Client: My target is an N-6 DNA methylase from Companilactobacillus: MNNNYIAVIIEGGAEKSIINVLLDHHLLKFDRNEMLEEDVIRERNGRTFAREHLTFGFQNNQISILRILDSHNEKFKIPKAYQRLISSITNLYTSPEIEMLFIVSNGDFDAFKNRKADKSGKKLSAHNWCKSHYKNMNNLKSPDFVYDYWNNQPDELVRTIKLYSRKCNYPFQNTLASILK

My starting design is a 92-residue minibinder: MSKETKKFKKDLERVIKKYSKEETLKILEELLEFINPKEFDVEKTKKFVNKFNLPVHRIFAKVYRAKLKGDLKKLKSFKKATKKAIKKVKKR

Predicted structure:
């Protein structure tokens, strides 16, 4: 049996919901039994993550870390005492925010990209784009809404993730598409 | 029952399934001692836990996180589950 474990670190409830849809439908390259806690981890601080999740019992190079991030390469520093345990750290971007999946699913990536700035030079966020352009999107911050939305259409979620990876400016290896089955 | 306690119990069952009766009792008795909120010798616990695989790592990590947060309610819940598991294993 392979003893390598995957830690999926997420930012918020929407990311948790999307990953859980993919796990529930067996659409990722890994299943929950290969994940460090059999669940995603909501600890973005590298020092705290290591203390809380890596203190006990791992061998060298046993842990692969996947960080799901909305736009920035945030600092994630694993203390030296734990570094030998880490096989890899990979950032998977959902820039500017995870709501881009709704925009891509609706065929509006280019319209969103080319959107007009307001009088102060500010452009609509992906979140506010969805609220103003799509019906029944007032609950975008609700993890239950996000889960139910995508759980009812798992194949569309996969299609959307793949399409986003082709349209965004990140290498394939830094997109959610890279971990799809 | 809380979501964390359910996951803790699930990992306890995995330890029971994976290890012999003798090994399981050693693991669970060490876990019961570590659950004590006044127990502070983390390095001794690390040396013990490092002899085993992931289900053991998880149950000790769950206790450790509860200790770090001072969550006495969760520690009490884990203690109850651990005592019940010990009784179950002794009957085996």
């Amino acid at each position: 049996m392979n003893n390598n474990y995957i830690a999926v670190i997420i930012e918020g409830g929407a990311e948790k919901s999307i990953i859980n849809v993919l796990l529930d439908h067996h659409l990722l390259k890994f299943d929950r039994n290969e994940m460090l806690e059999e669940d995603v981890i909501r600890e973005r601080n590298g020092r705290t993550f290591a203390r809380e999740h890596l203190t006990f019992g791992f061998q060298n190079n046993q842990i692969s870390i996947l960080r799901i991030l909305d736009s920035h390469n945030e600092k994630f520093k694993i203390p030296k005492a734990y570094q030998r345990l880490i096989s890899s750290i990979t950032n998977l971007y959902t820039s500017p925010e995870i709501e881009m999946l709704f925009i891509v699913s609706n065929g509006d990536f280019d319209a969103f990209k080319n959107r007009k700035a307001d009088k102060s030079g500010k452009k609509l966020s992906a979140h506010n784009w969805c609220k103003s352009h799509y019906k029944n999107m007032n609950n975008l911050k609700s993890p239950d809404f996000v889960y139910d939305y995508w759980n009812n259409q798992p194949d569309e979620l996969v299609r959307t993730i793949k399409l986003y990876s082709r349209k965004c400016n990140y290498p394939f290896q830094n997109t959610l598409a890279s971990i799809l089955k | 029952m809380s979501k964390e306690t359910k996951k803790f119990k699930k990992d306890l069952e995995r330890v029971i399934k994976k290890y012999s009766k003798e090994e399981t009792l050693k693991i669970l008795e060490e876990l019961l001692e570590f659950i004590n909120p006044k127990e502070f010798d983390v390095e001794k616990t690390k040396k013990f836990v490092n002899k085993f695989n992931l289900p053991v790592h998880r149950i000790f990590a769950k206790v450790y996180r509860a200790k770090l947060k001072g969550d006495l309610k969760k520690l009490k819940s884990f203690k109850k589950a651990t005592k019940k598991a010990i009784k179950k294993v002794k009957k085996r």

Where do they meet?

Consultant: The complexes are computer models, so every structure and outcome here is predicted rather than measured. The target offers an acidic loop, E37, E38 and D39, and a helical stretch, R51 to L54, leading into a loop bearing F56 and F58. Binder helices 2, 3 and 4 surround target F56, while basic residues on helices 1 and 4 face the acidic loop. Each trial is compared with the parent, meaning the best design so far.

Client: The first trial is K7L+K26L+P37A. Binder K7 forms a salt bridge with target D39; the other two have no steady contact. Would the models prefer this variant over the start?

Consultant: Yes, it is predicted to bind better and becomes the parent. Binder L7 only grazes the acidic loop, while binder K3 takes over the bridge to target D39. That may cover the loss, but no single mutation can be credited with the gain.

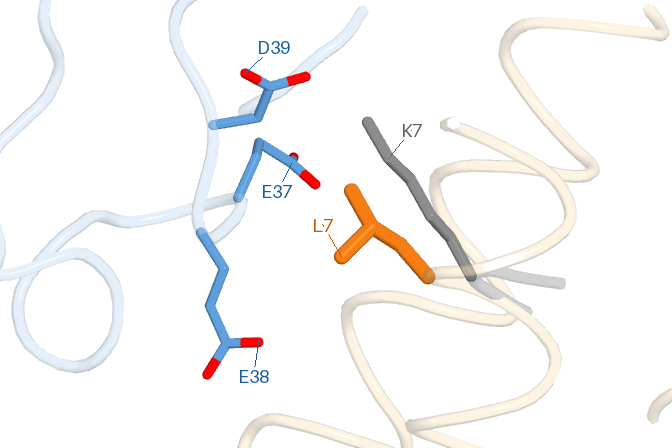
K7L beside target E37, E38 and D39, with the old side chain gray, the new one orange and target residues blue. In every panel, a dashed line is a polar contact in that particular model; only those that persist from model to model count as bonds in the text.

Client: Binder A61, on helix 4, just brushes target E52 and F56. Does predicted binding get worse or better with A61M?

Consultant: Better, most likely, and A61M is carried forward. The methionine lies against target E52, H53, T55 and F56. Its long, flexible, nonpolar side chain probably fills space that alanine leaves empty.

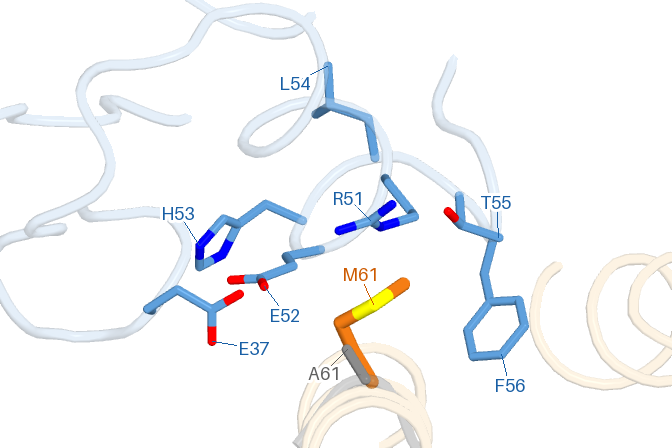
A61M with target E37 and R51 through F56.

Client: Binder R14 pairs with target E38, binder L54 rests on target Y5, and binder M61 has those new contacts. If I introduce R14W+L54K+M61L, does predicted binding go down?

Consultant: Yes, it drops sharply, and the parent stays. The model cannot place this variant reliably, so there are no contacts to read. Losing a charge pair, charging a nonpolar contact and reshaping position 61 could each contribute.

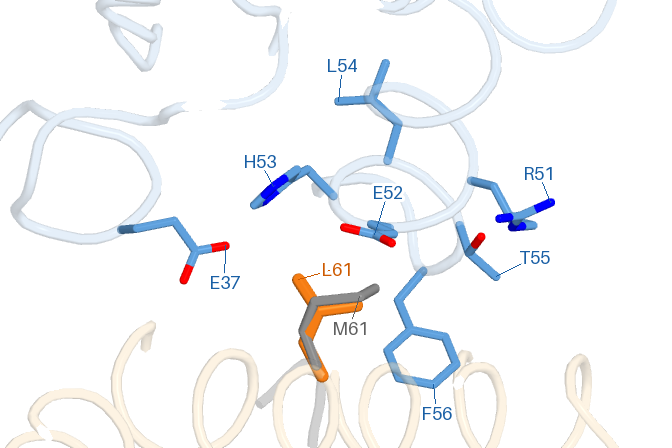
M61L with target E37 and R51 through F56.

Client: Binder K3 bridges to target D39 but lies near target R32, binder T24 has no stable contact, and binder K46 leans on target F56. Does K3H+T24S+K46S make the binder stickier in the models?

Consultant: Yes, it is predicted to be stickier, and this is the new parent. Binder H3 hydrogen-bonds to target D39, and binder S46 still touches target F56. Less repulsion from target R32 or less bulk at binder position 46 might help, but the trial does not separate them.

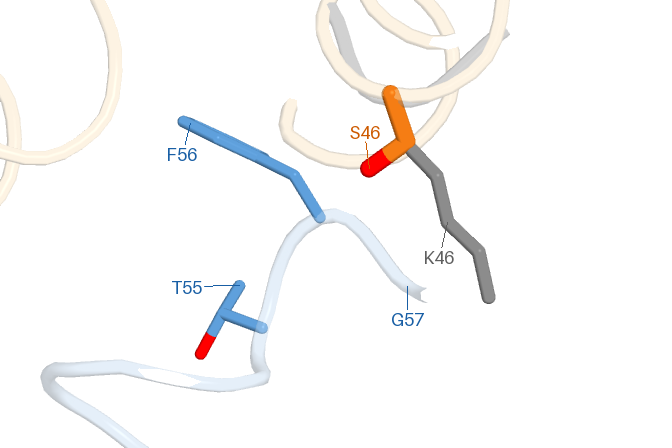
K46S beside target T55, F56 and G57.

Client: Binder R58 lies against target E37 and forms a salt bridge with target E38. Would R58E be preferred over the parent?

Consultant: No, the parent is predicted to bind far better. The glutamate hydrogen-bonds to the backbone of target E37 but sits near its negative charge, and the bridge is gone. Binder R65 also loses hold of target H53. Repulsion from the acidic loop is the likely cause.

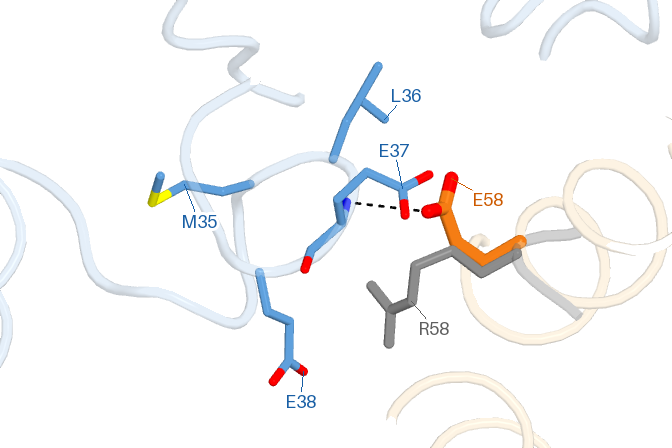
R58E beside target M35, L36, E37 and E38.

Client: Binder F60 sits against target F56. Is binding expected to get worse or better with F60M?

Consultant: Most likely neither, so the parent stays. Methionine keeps that contact, and binder V49 joins in. This suggests that nonpolar bulk is enough here, without an aromatic ring.

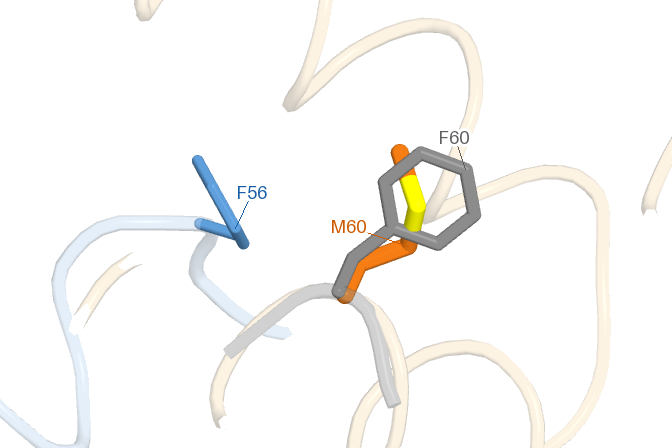
F60M beside target F56.

Client: Binder H3 hydrogen-bonds to target D39, binder N50 to the backbone of target F56, and binder H57 touches target F58. If I introduce H3K+N50Q+H57N, does predicted binding go down?

Consultant: Yes, it drops. The lysine bridges to target D39, the glutamine keeps the backbone bond, and the asparagine bonds to the backbone of target G57; both amides touch target F58. However, binder V42 loses target F56, and binder K69 loses its salt bridge to target E52. Those losses may outweigh the gains.

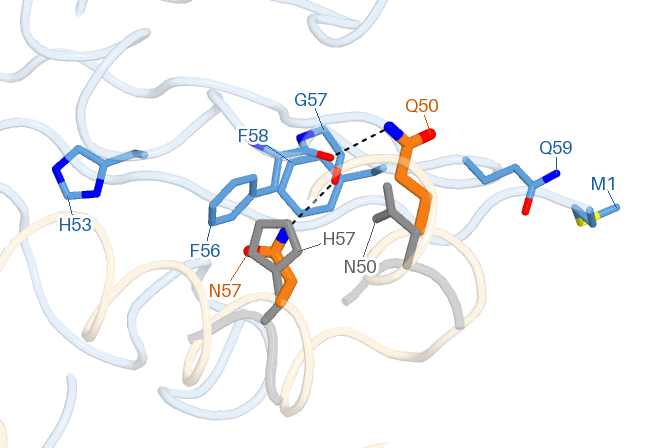
H57N and N50Q with target H53 and F56 through Q59.

Client: Binder T45 touches target F56, binder H57 touches target F58, and binder V89 has no lasting contact. Does T45I+H57Y+V89A make the modelled binder stickier?

Consultant: No, it is predicted to be about equally sticky, and is not kept. The isoleucine stays on target F56, while the tyrosine spans target F56 to F58 and bonds to the backbone of target H53. Extra contacts need not mean a better design.

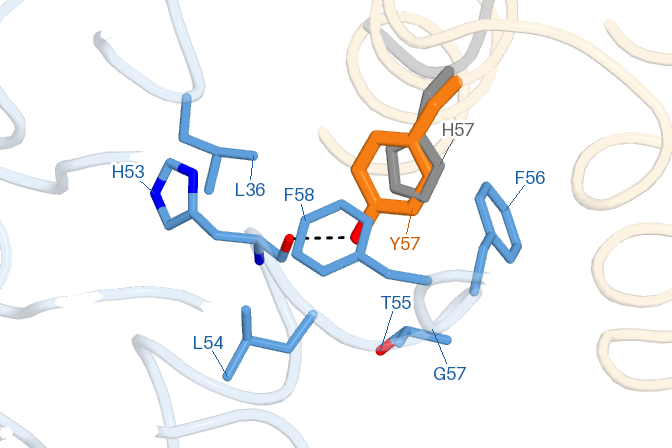
H57Y with target L36 and H53 through F58.

Client: Binder H3 and N50 bond to target D39 and F56 respectively, and binder M61 nestles against target E52, H53 and F56. Would H3K+N50Q+M61Q be preferred over the parent?

Consultant: No, the parent's predicted binding is far better. Binder K3 bridges to target D39 but nears target K16, and binder Q50 trades the backbone bond for contact with target G57. Binder Q61 hydrogen-bonds to the target backbone at R51, E52, T55 and F56. Those bonds may not repay the cost of stripping water from an amide, though the other mutations could share the blame.

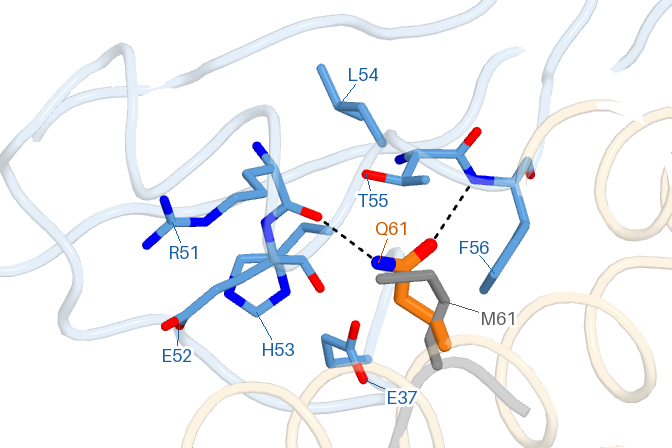
M61Q with target E37 and R51 through F56.

Client: Binder R14, on helix 1, forms a salt bridge with target E38. Does predicted binding get worse or better with R14P?

Consultant: Worse, most likely. Proline makes no steady contact, and new backbone bonds from binder R58 to target M35 and L36 do not appear to compensate. The cause could be the missing bridge, proline's tendency to disrupt helices, or both.

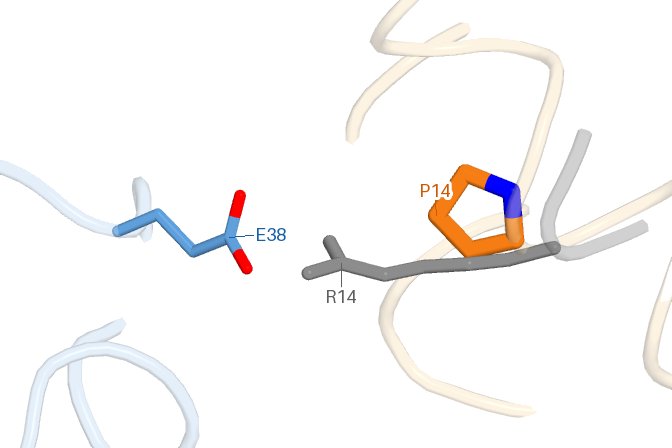
R14P with target E38.

Client: Binder T45 touches target F56, binder N50 bonds to that residue's backbone, and binder N53, in a loop, has no regular partner. If I introduce T45V+N50K+N53D, does predicted binding go down?

Consultant: No, it holds steady, and the parent stays. The valine keeps target F56, and the lysine lies along target G57 and F58. Binder S46 now bonds to the backbone of target F56, perhaps replacing the asparagine's bond.

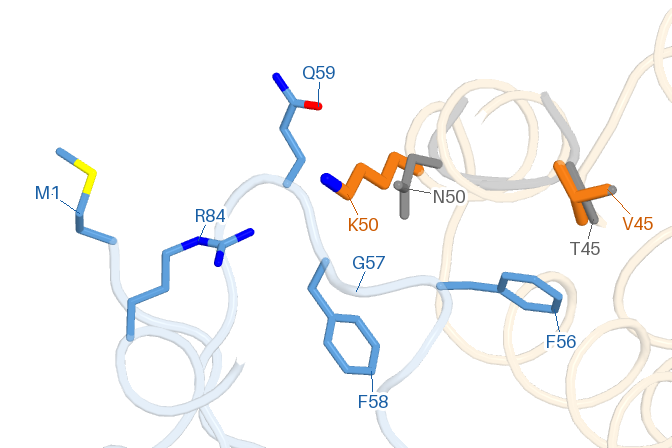
N50K and T45V with target F56 through Q59.

Client: Binder S46, on helix 3, touches target F56. Does S46L make the binder stickier in the models?

Consultant: No, it is predicted to be less sticky. Leucine still touches target F56, and the binder gains hydrogen bonds to target Q59, so the contacts do not explain the drop. A small or polar side chain may simply fit better here.

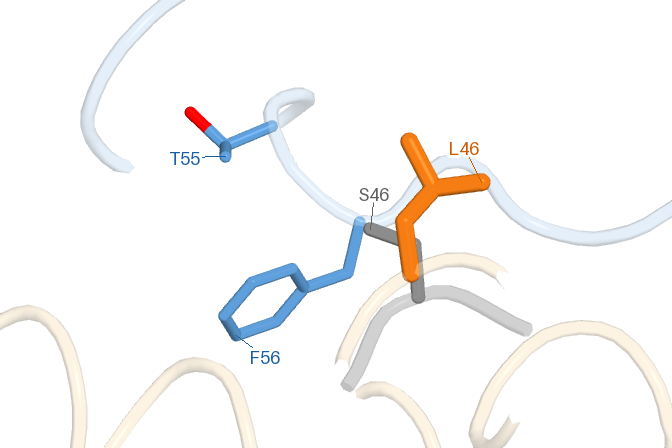
S46L beside target T55 and F56.

Client: Binder K10, on helix 1, pairs with target E38. Would K10R be preferred over the parent?

Consultant: No, the parent is expected to bind better. Arginine keeps the salt bridge, and the contacts offer no clear reason for the decline. Matching charge does not make two residues interchangeable.

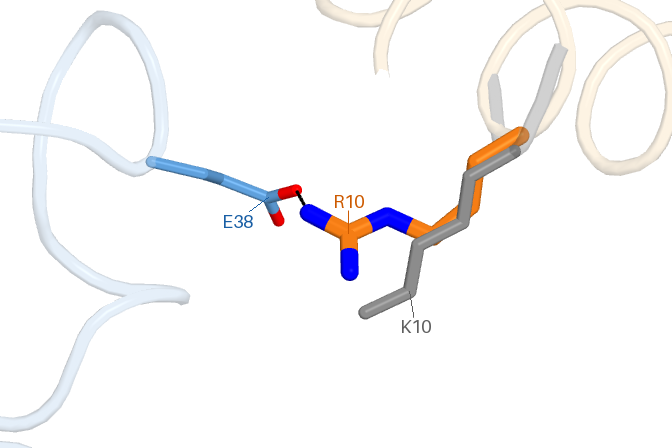
K10R with target E38.

Client: Binder L54, on helix 4, rests on target Y5. Does computed binding get worse or better with L54V?

Consultant: Most likely neither, so leucine stays. Valine touches target Y5 and F58, suggesting that a smaller nonpolar side chain serves this aromatic patch equally well.

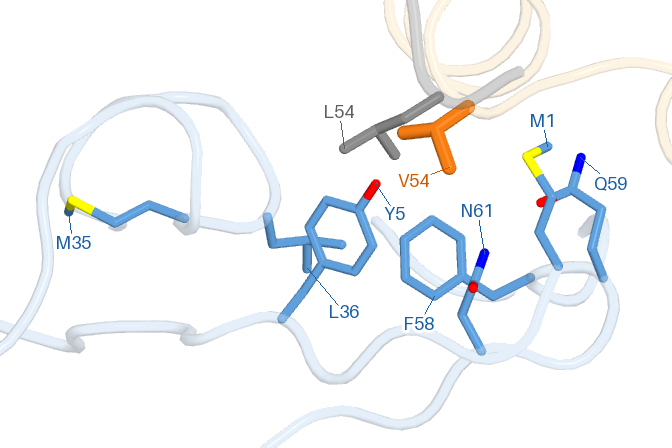
L54V with target Y5, M35, L36, F58 and Q59.

Client: Binder M61 fits against target E52, H53 and F56. If I introduce M61K alone, does predicted binding go down?

Consultant: Yes, it drops steeply. Lysine gains a salt bridge to target E37 and a backbone bond to target H53, and still touches target F56, but leaves target E52. Burying a charge in this snug spot probably costs more than the bridge returns.

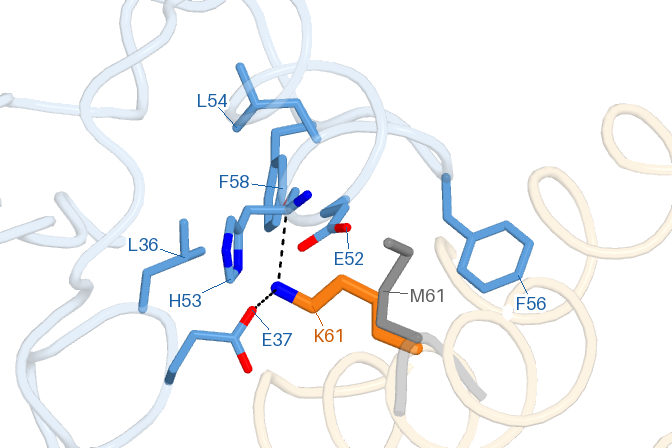
M61K with target E37, E52, H53 and F56.

Client: Next is M61Y+Y64N+R65K. Binder M61 has those same contacts, binder Y64 covers target T55 and F56, and binder R65 bridges to target E37 and hydrogen-bonds to target E52 and H53. Is this variant modelled as stickier?

Consultant: No, it is predicted to be far less sticky. The tyrosine spreads across target E52 to L54, F56 and F58. The asparagine bonds to the backbone of target R51 but loses target T55, and the lysine keeps the bridge without arginine's hydrogen bonds. Binder R58 and K62 lose their salt bridges, and binder F60 leaves target F56. The bulky ring may displace helix 4, but its effect is not isolated.

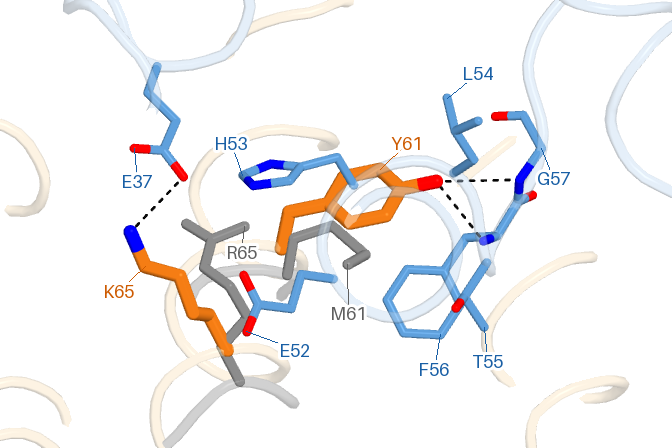
M61Y and R65K with target E37 and E52 through G57.

Client: Binder N53 has no steady contact, binder H57 touches target F58, and binder R58 engages target E37 and E38. Would N53L+H57L+R58D be preferred over the parent?

Consultant: No, the parent is predicted to bind far better, and the variant finds no dependable docking position. As with R58E, an acid facing the acidic loop is a plausible cause, though the two leucines may contribute.

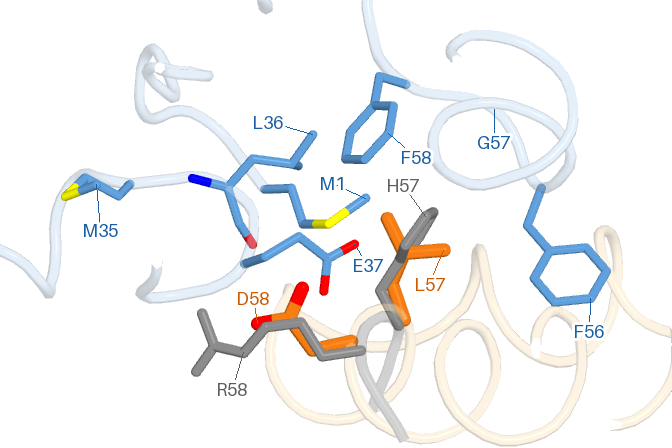
H57L and R58D, laid onto the parent's pose, with target M35 through E37 and F56 through F58.

Client: Which design comes out best overall?

Consultant: The parent from the fourth trial, carrying K3H+K7L+T24S+K26L+P37A+K46S+A61M. It is predicted to bind far better than the start, with a confidently modelled interface. Its sequence is: MSHETKLFKKDLERVIKKYSKEESLLILEELLEFINAKEFDVEKTSKFVNKFNLPVHRIFMKVYRAKLKGDLKKLKSFKKATKKAIKKVKKR

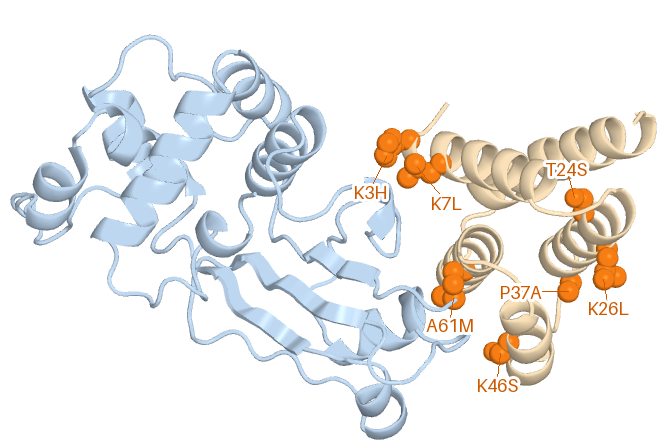
The final complex, with the target pale blue, the binder pale orange and side chains that differ from the start as orange spheres.

Client: What does this target want from a binder?

Consultant: The predictions favor a largely nonpolar cradle for target F56, built from binder F34, V42, T45, S46, F60, M61 and Y64. Methionine at 61 is the only gain traced to a single mutation, and serine does better than leucine at 46. Binder position 60 accepts phenylalanine or methionine, and 54 accepts leucine or valine against target Y5. Binder positions 45, 50 and 57 tolerate some combined changes without improving.

They also favor positive charge facing the target's acids: binder K10, R14 and R58 toward target E38, binder K62 and R65 toward target E37, and binder K69 toward target E52, though not all are tested individually.

On the binder, they argue against an acid at 58, lysine at 61, proline at 14 and arginine at 10. Leucine, glutamine and tyrosine at 61 appear only in combinations, all of which fare far worse. Above all, they favor keeping the nonpolar fit and charge pairing intact over adding contacts for their own sake.